Scientist: The target is the ABM domain of the putative heme-binding protein NP_2262A from Natronomonas pharaonis: GTMGMFYTVKPDYREDFVETFDEVGGLLADMDGHLETQLMVNEDDENDMFIASQWRDKEAAMAFFRSDAFRETVEYGREVLADRPRHVF

The starting design is a 66-residue minibinder: MTKAEAKLLGKKTLKKLGIDPDTPYKAYYNKTGTEVHFQVDHRGYLVSVVIDYNRPDEPEVRVYEQ

Predicted structure:
């Protein structure tokens, strides 16, 4: 299944957000059920980002979203995001 | 396929779905410039048209509605 998340990043923290995504991507690469995760950027607003994540099934994706690793990214996000992330799909 | 061609294909796909081609949309591109997500709010729900143009002769089109 495919999961998506929209993020509005504070301009001062854009680089930090991208670096954090790269670190989480390293963790995801070895996770069971993970297929691919991509950071995508709005062509008209470099702080408007979308993360598309593909998983073998919905349960694998949900296990990640309930994990301590994801919880840590949510707490980090409170400092660097202008708005609460919105998930889709 | 080029970025410009992928953009045109995305707009054509929206029109084929009955969505006004002048409807405001957001286009999100991946780092390598080989995939784009066109996202439009249509009648209160999100429509996403995904064009994977990594292979020049074989673009893949996916549509998600939520």
């Amino acid at each position: 299944g495919t999961m998506g998340m929209f993020y509005t990043v504070k301009p001062d923290y854009r680089e930090d957000f991208v670096e954090t995504f790269d670190e989480v991507g390293g963790l995801l690469a070895d996770m069971d059920g993970h297929l691919e995760t991509q950071l995508m950027v709005n062509e008209d607003d470099e702080n408007d980002m979308f993360i598309a994540s593909q998983w073998r099934d919905k349960e694998a994706a949900m296990a990640f979203f309930r994990s301590d690793a994801f919880r840590e990214t949510v707490e980090y996000g409170r400092e660097v995001l202008a708005d609460r992330p919105r998930h889709v799909f | 396929m080029t970025k410009a061609e992928a953009k045109l294909l995305g707009k054509k796909t929206l029109k084929k779905l009955g969505i006004d081609p002048d409807t405001p949309y957001k286009a999100y591109y991946n780092k390598t410039g080989t995939e784009v997500h066109f996202q439009v709010d249509h009648r209160g729900y999100l429509v996403s048209v995904v064009i994977d143009y990594n292979r020049p002769d074989e673009p893949e089109v996916r549509v998600y509605e939520q």

Where do they meet?

Colleague: The binder's first strand pairs with the target's backbone at Val41 and Glu43. Binder Tyr28 lies against a largely hydrophobic patch that includes target Phe6, Met40 and Phe50, while the binder's last two strands reach target Val88 and Phe89. Binder Lys7 and Lys26 form salt bridges with target Glu43 and Asp48, respectively. All structures and binding effects here are computed, and would need confirming by experiment.

Scientist: What happens with glutamate 35 to isoleucine and glutamine 39 to leucine, in the binder's second strand?

Colleague: That variant ranks worse, so the starting design remains our template. Ile35 cannot keep glutamate's hydrogen bond to target Gln38, and binder Asn30 loses its own bond there too. Leu39 simply retains the contact with target Phe6. The lost polar pairing is a plausible cost.

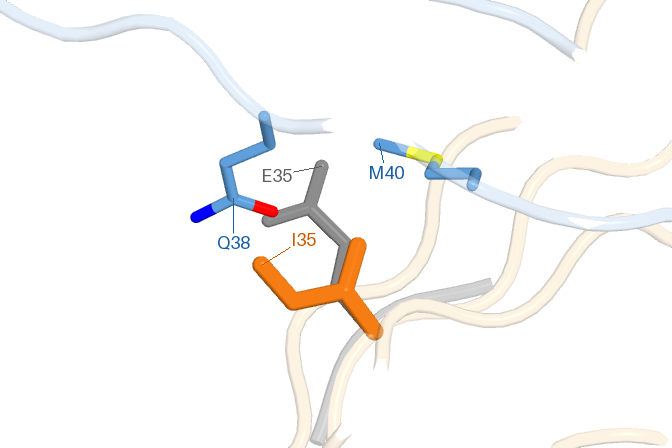
Glutamate 35 to isoleucine near target Gln38 and Met40, with the old side chain gray, the new one orange and target residues blue. Throughout, dashed lines are the polar contacts of just the one model drawn; the text follows the consensus of the predictions, so the two can differ.

Scientist: And lysine 16 to leucine in the helix, with histidine 37 to glutamine and glutamine 39 to isoleucine in the second strand?

Colleague: Predicted binding is about the same, and the template stays. Position 16 has no lasting target contact. Gln37 still meets target Met40 and Phe50, and Ile39 still meets target Phe6, so both appear to do their predecessors' jobs.

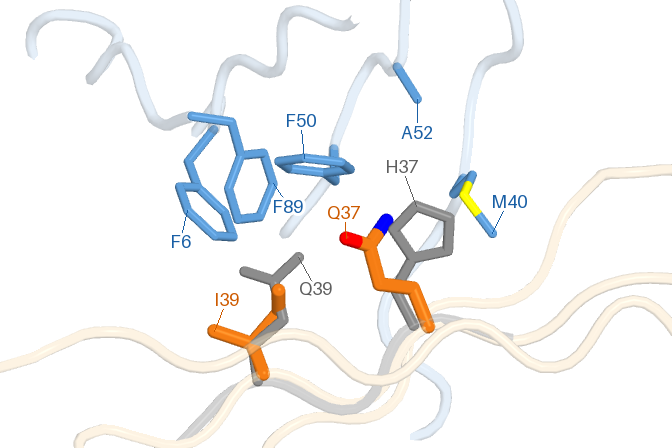
Histidine 37 to glutamine and glutamine 39 to isoleucine, near target Phe6, Met40 and Phe50.

Scientist: What about lysine 31 to arginine, in the loop after the first strand, with glutamine 39 to phenylalanine?

Colleague: The pair is predicted to boost binding and becomes the template. Where lysine only grazed target Leu39, Arg31 rests against target Leu39 and Phe21 and forms a salt bridge with Asp22. Phe39 reaches target Phe50 as well as Phe6, placing a ring among rings. Either mutation could be responsible.

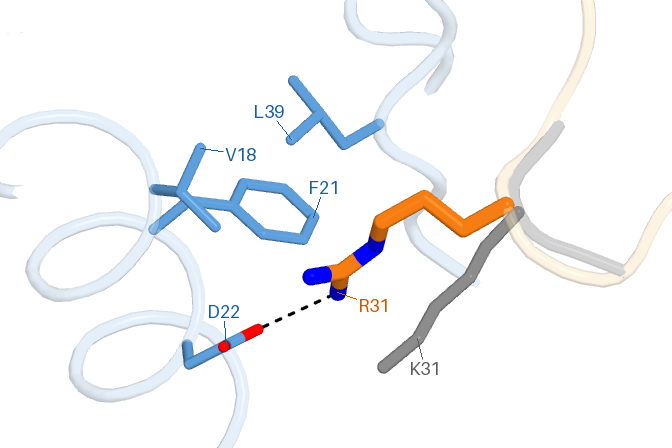
Lysine 31 to arginine, near target Phe21, Asp22 and Leu39.

Scientist: Tyrosine 28 to glycine, valine 36 to aspartate and tyrosine 64 to tryptophan, in the first, second and fourth strands?

Colleague: These are expected to reduce affinity. Glycine gives up Tyr28's broad packing and its hydrogen bond to target Asp48, and Asp36 loses a faint contact with target Met40. Trp64 spreads beyond target Phe89 to Thr2, Phe50 and their neighbors, but apparently cannot compensate.

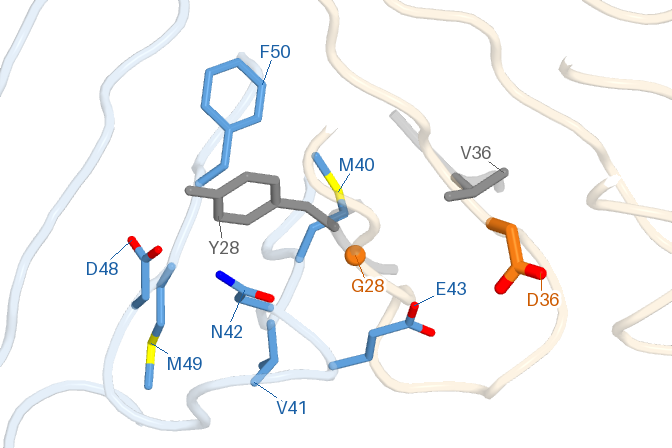
Tyrosine 28 to glycine and valine 36 to aspartate, near target Met40, Asp48 and Phe50.

Scientist: How about tyrosine 29 to aspartate in the first strand, histidine 37 to valine, and glutamine 66 to phenylalanine at the C-terminus?

Colleague: Binding is predicted to weaken. Asp29 keeps the backbone bond to target Val41 but brings a negative charge beside target Glu43. The shorter Val37 no longer reaches target Phe50. Repulsion and lost packing may outweigh Phe66's added contact with target Val88.

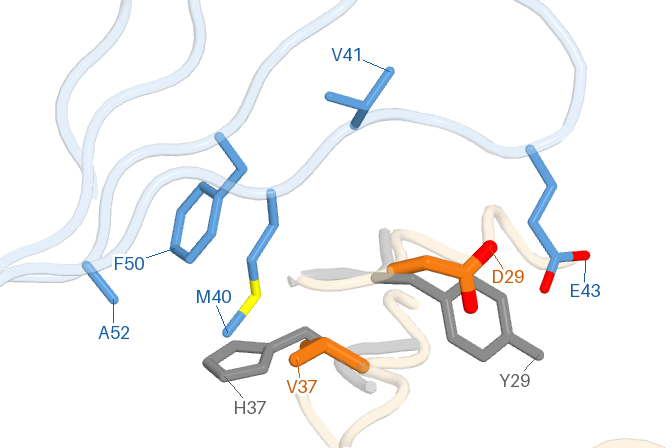
Tyrosine 29 to aspartate and histidine 37 to valine, near target Val41, Glu43 and Phe50.

Scientist: Tyrosine 25 to phenylalanine, in the loop before the first strand, with histidine 37 to glutamine?

Colleague: This ranks level with the template and is not kept. Position 25 loses only a glancing contact with target Glu43, and Gln37 again covers target Met40 and Phe50 as histidine does.

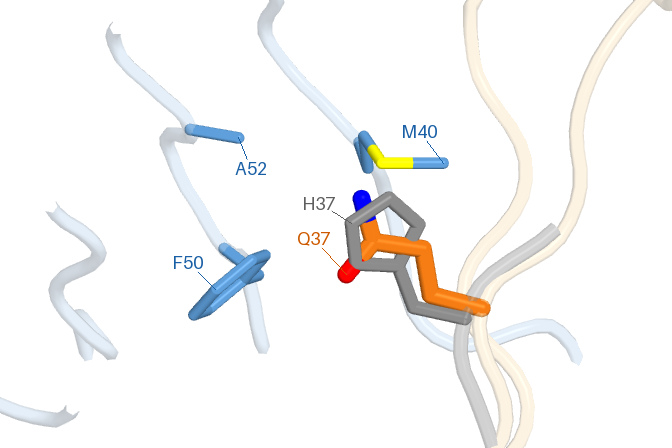
Histidine 37 to glutamine, near target Met40, Phe50 and Ala52.

Scientist: Suppose we take arginine 31 to glutamine and threonine 34 to aspartate in the same loop, plus phenylalanine 39 to asparagine?

Colleague: That is expected to hurt. Neutral Gln31 loses the salt bridge to target Asp22, while small, polar Asn39 keeps target Phe6 but lets go of Phe50. Position 34 makes no stable contact either way, so the other two are likelier causes.

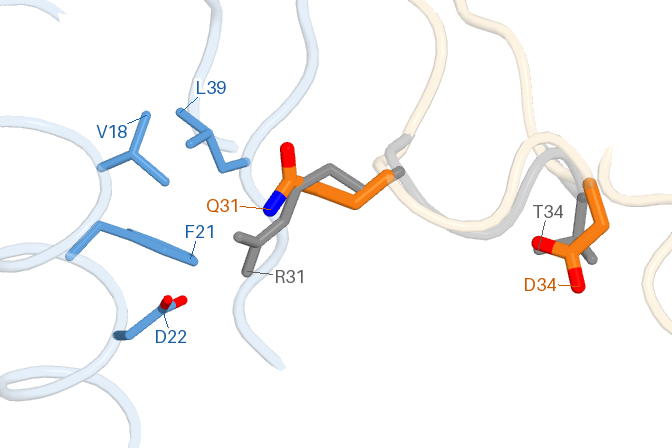
Arginine 31 to glutamine and threonine 34 to aspartate, near target Phe21, Asp22 and Leu39.

Scientist: Lysine 3 to arginine in the helix, histidine 37 to glutamine, and serine 48 to alanine in the third strand?

Colleague: The variant ranks slightly better, and all three enter the template. Arg3 now brushes target Glu43, Gln37 preserves histidine's contacts, and Ala48 gives up a marginal touch on target Phe89. Such small shifts don't explain the gain.

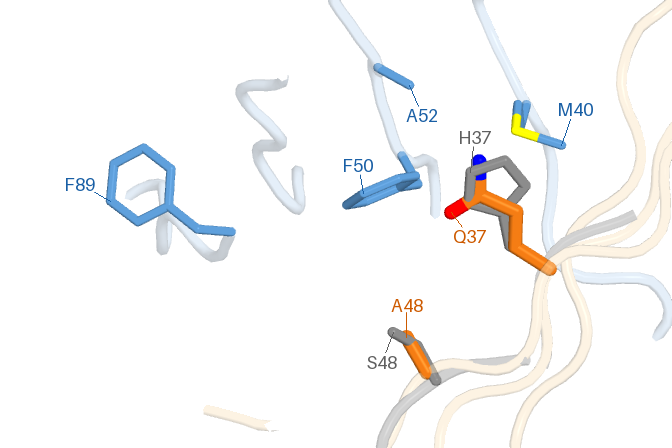
Histidine 37 to glutamine and serine 48 to alanine, near target Met40, Phe50 and Phe89.

Scientist: What of tyrosine 25 to phenylalanine, arginine 55 to lysine in the last loop, and glutamate 65 to isoleucine in the fourth strand?

Colleague: Expected affinity hardly moves, so the template stands. None of the new side chains engages the target. Elsewhere, binder Arg3 gains a salt bridge to target Glu43, while binder Arg31 leaves target Phe21.

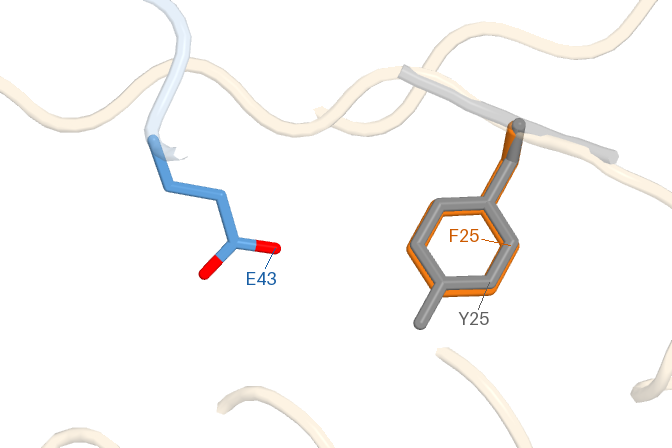
Tyrosine 25 to phenylalanine, near target Glu43.

Scientist: And tyrosine 25 to phenylalanine with another loop mutation, threonine 32 to serine?

Colleague: No real change is predicted, and neither is adopted. Position 32 has no steady partner as either residue, and Tyr25's light touch on target Glu43 again seems dispensable.

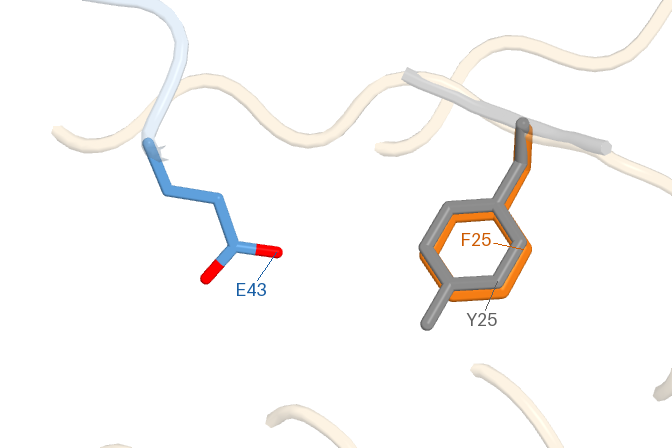
Tyrosine 25 to phenylalanine, shown with target Glu43.

Scientist: Arginine 31 to glutamate, glutamate 35 to isoleucine and phenylalanine 39 to leucine?

Colleague: Together they are predicted to diminish binding. Glu31 faces target Asp22 with a like charge where there was a salt bridge. Ile35 touches target Gln38 without the hydrogen bond, and Leu39 loses target Phe50. Each could contribute.

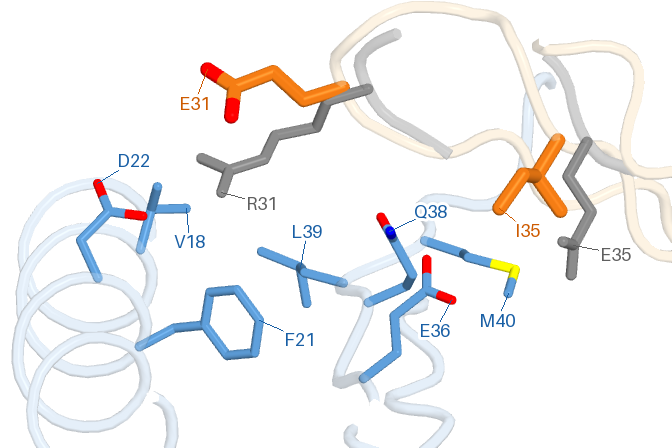
Arginine 31 to glutamate and glutamate 35 to isoleucine, near target Asp22, Gln38 and Met40.

Scientist: How does lysine 7 to arginine, in the helix, fare with arginine 31 to glutamine?

Colleague: It ranks about the same, leaving the template in place. Arg7 maintains the salt bridge to target Glu43, and binder Arg3 adds another. Gln31 keeps target Leu39 but loses Phe21 and Asp22. Either the helix compensates, or Arg31 matters little and the earlier gain owes more to Phe39.

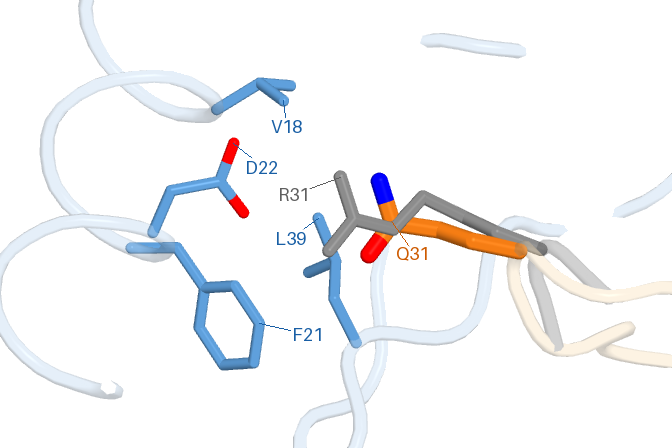
Arginine 31 to glutamine, near target Phe21, Asp22 and Leu39.

Scientist: Aspartate 52 to asparagine in the third strand, with arginine 55 to lysine and glutamate 65 to isoleucine?

Colleague: This is expected to enhance affinity and becomes the template. Contacts don't explain it, since none of these positions holds the target before or after. The last two mutations made no difference alongside Phe25, which points toward Asn52, perhaps in combination. Removing negative charge might suit a site with several acidic residues.

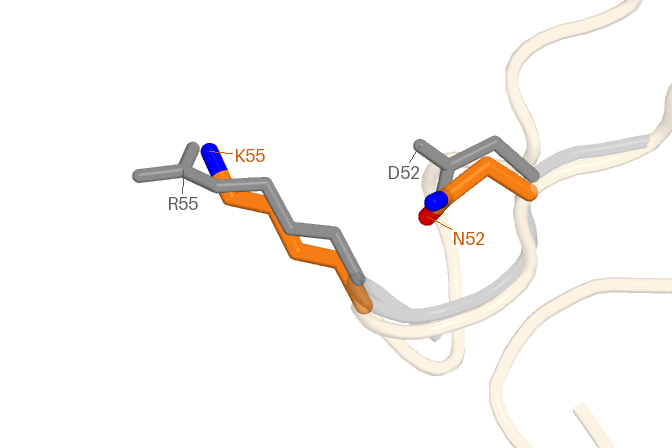
Aspartate 52 to asparagine and arginine 55 to lysine, with no target residue close enough to draw.

Scientist: What about asparagine 30 to leucine, just after the first strand, and alanine 48 to isoleucine?

Colleague: That ranks far worse. Leu30 touches target Gln38 and Met40 but cannot make asparagine's hydrogen bond to Gln38, and binder Glu35 loses its bond there too. Ile48 meets target Phe89, as alanine does in this template, while binder Gln37 and Leu46 lose target Phe50 and Val88, respectively. Both the stranded amide of Gln38 and the added bulk may be costly.

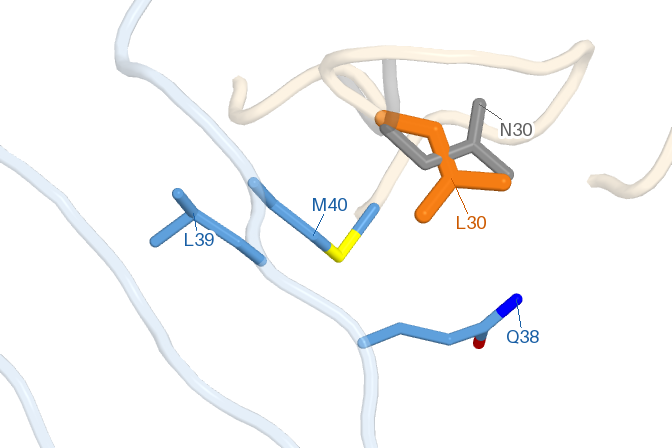
Asparagine 30 to leucine, near target Gln38, Leu39 and Met40.

Scientist: Alanine 27 to histidine in the first strand, with phenylalanine 39 to leucine?

Colleague: Binding is predicted to weaken greatly. His27 keeps the backbone bond to target Glu43 but trades packing for another hydrogen bond. Phe39 now spans target Phe6, Phe50 and Phe89, whereas leucine misses Phe89. Crowding at the paired strands or poorer aromatic packing could be the cause, and this variant cannot separate them.

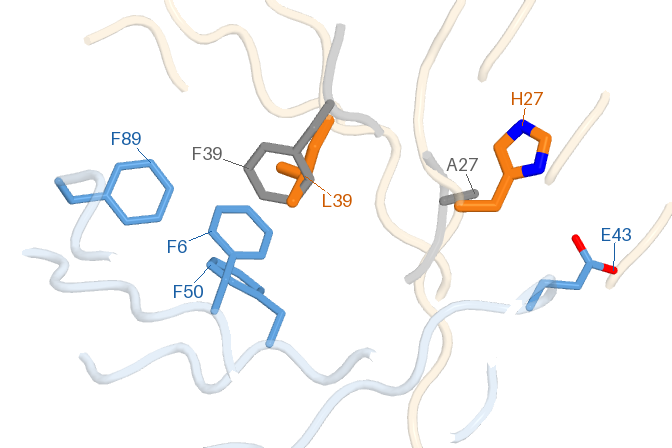
Alanine 27 to histidine and phenylalanine 39 to leucine, near target Phe6, Glu43, Phe50 and Phe89.

Scientist: And tyrosine 25 to phenylalanine, threonine 32 to serine and asparagine 54 to valine, all in loops?

Colleague: The combination is expected to hurt. The first two were neutral on an earlier template, which casts suspicion on Val54. Contacts offer little explanation: none of the new residues engages the target, though binder Gln66 swaps packing against target Phe89 for a hydrogen bond to Val88's backbone.

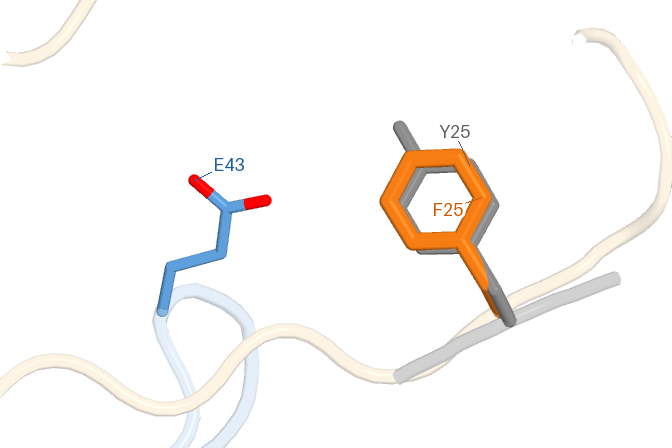
Tyrosine 25 to phenylalanine, beside target Glu43.

Scientist: Which design comes out best overall?

Colleague: The template carrying Arg3, Arg31, Gln37, Phe39, Ala48, Asn52, Lys55 and Ile65. It ranks far better than the start, with a confidently predicted interface: MTRAEAKLLGKKTLKKLGIDPDTPYKAYYNRTGTEVQFFVDHRGYLVAVVINYNKPDEPEVRVYIQ

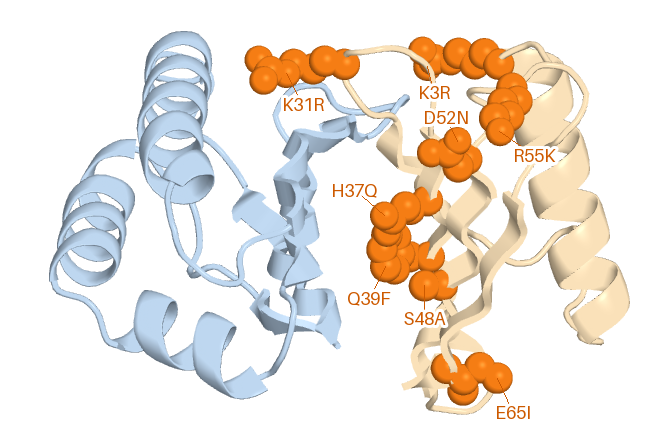
The final complex, with the target pale blue, the binder pale orange and side chains that differ from the start as orange spheres.

Scientist: So what does this target want from a binder?

Colleague: The predictions favor a strand that pairs with target Val41 and Glu43 through binder positions 29 and 27, with a small alanine at 27. They favor aromatic side chains over the hydrophobic patch: Tyr28 against target Phe6, Met40 and Phe50, and Phe39 among target Phe6, Phe50 and Phe89. Position 37 accepts histidine or glutamine, while Asn30 and Glu35 supply hydrogen bonds to target Gln38.

Around the rim, positive residues at 7, 26 and 31 meet target Glu43, Asp48 and Asp22, respectively, although glutamine at 31 can be tolerated. Fewer acidic residues away from the interface may also help.

Because the mutations come in groups, individual blame is an inference. Still, the predictions argue against acids at 29 or 31, hydrophobic replacements at 30 or 35, extra bulk at 27 or 48, and removing the rings at 28 or 39.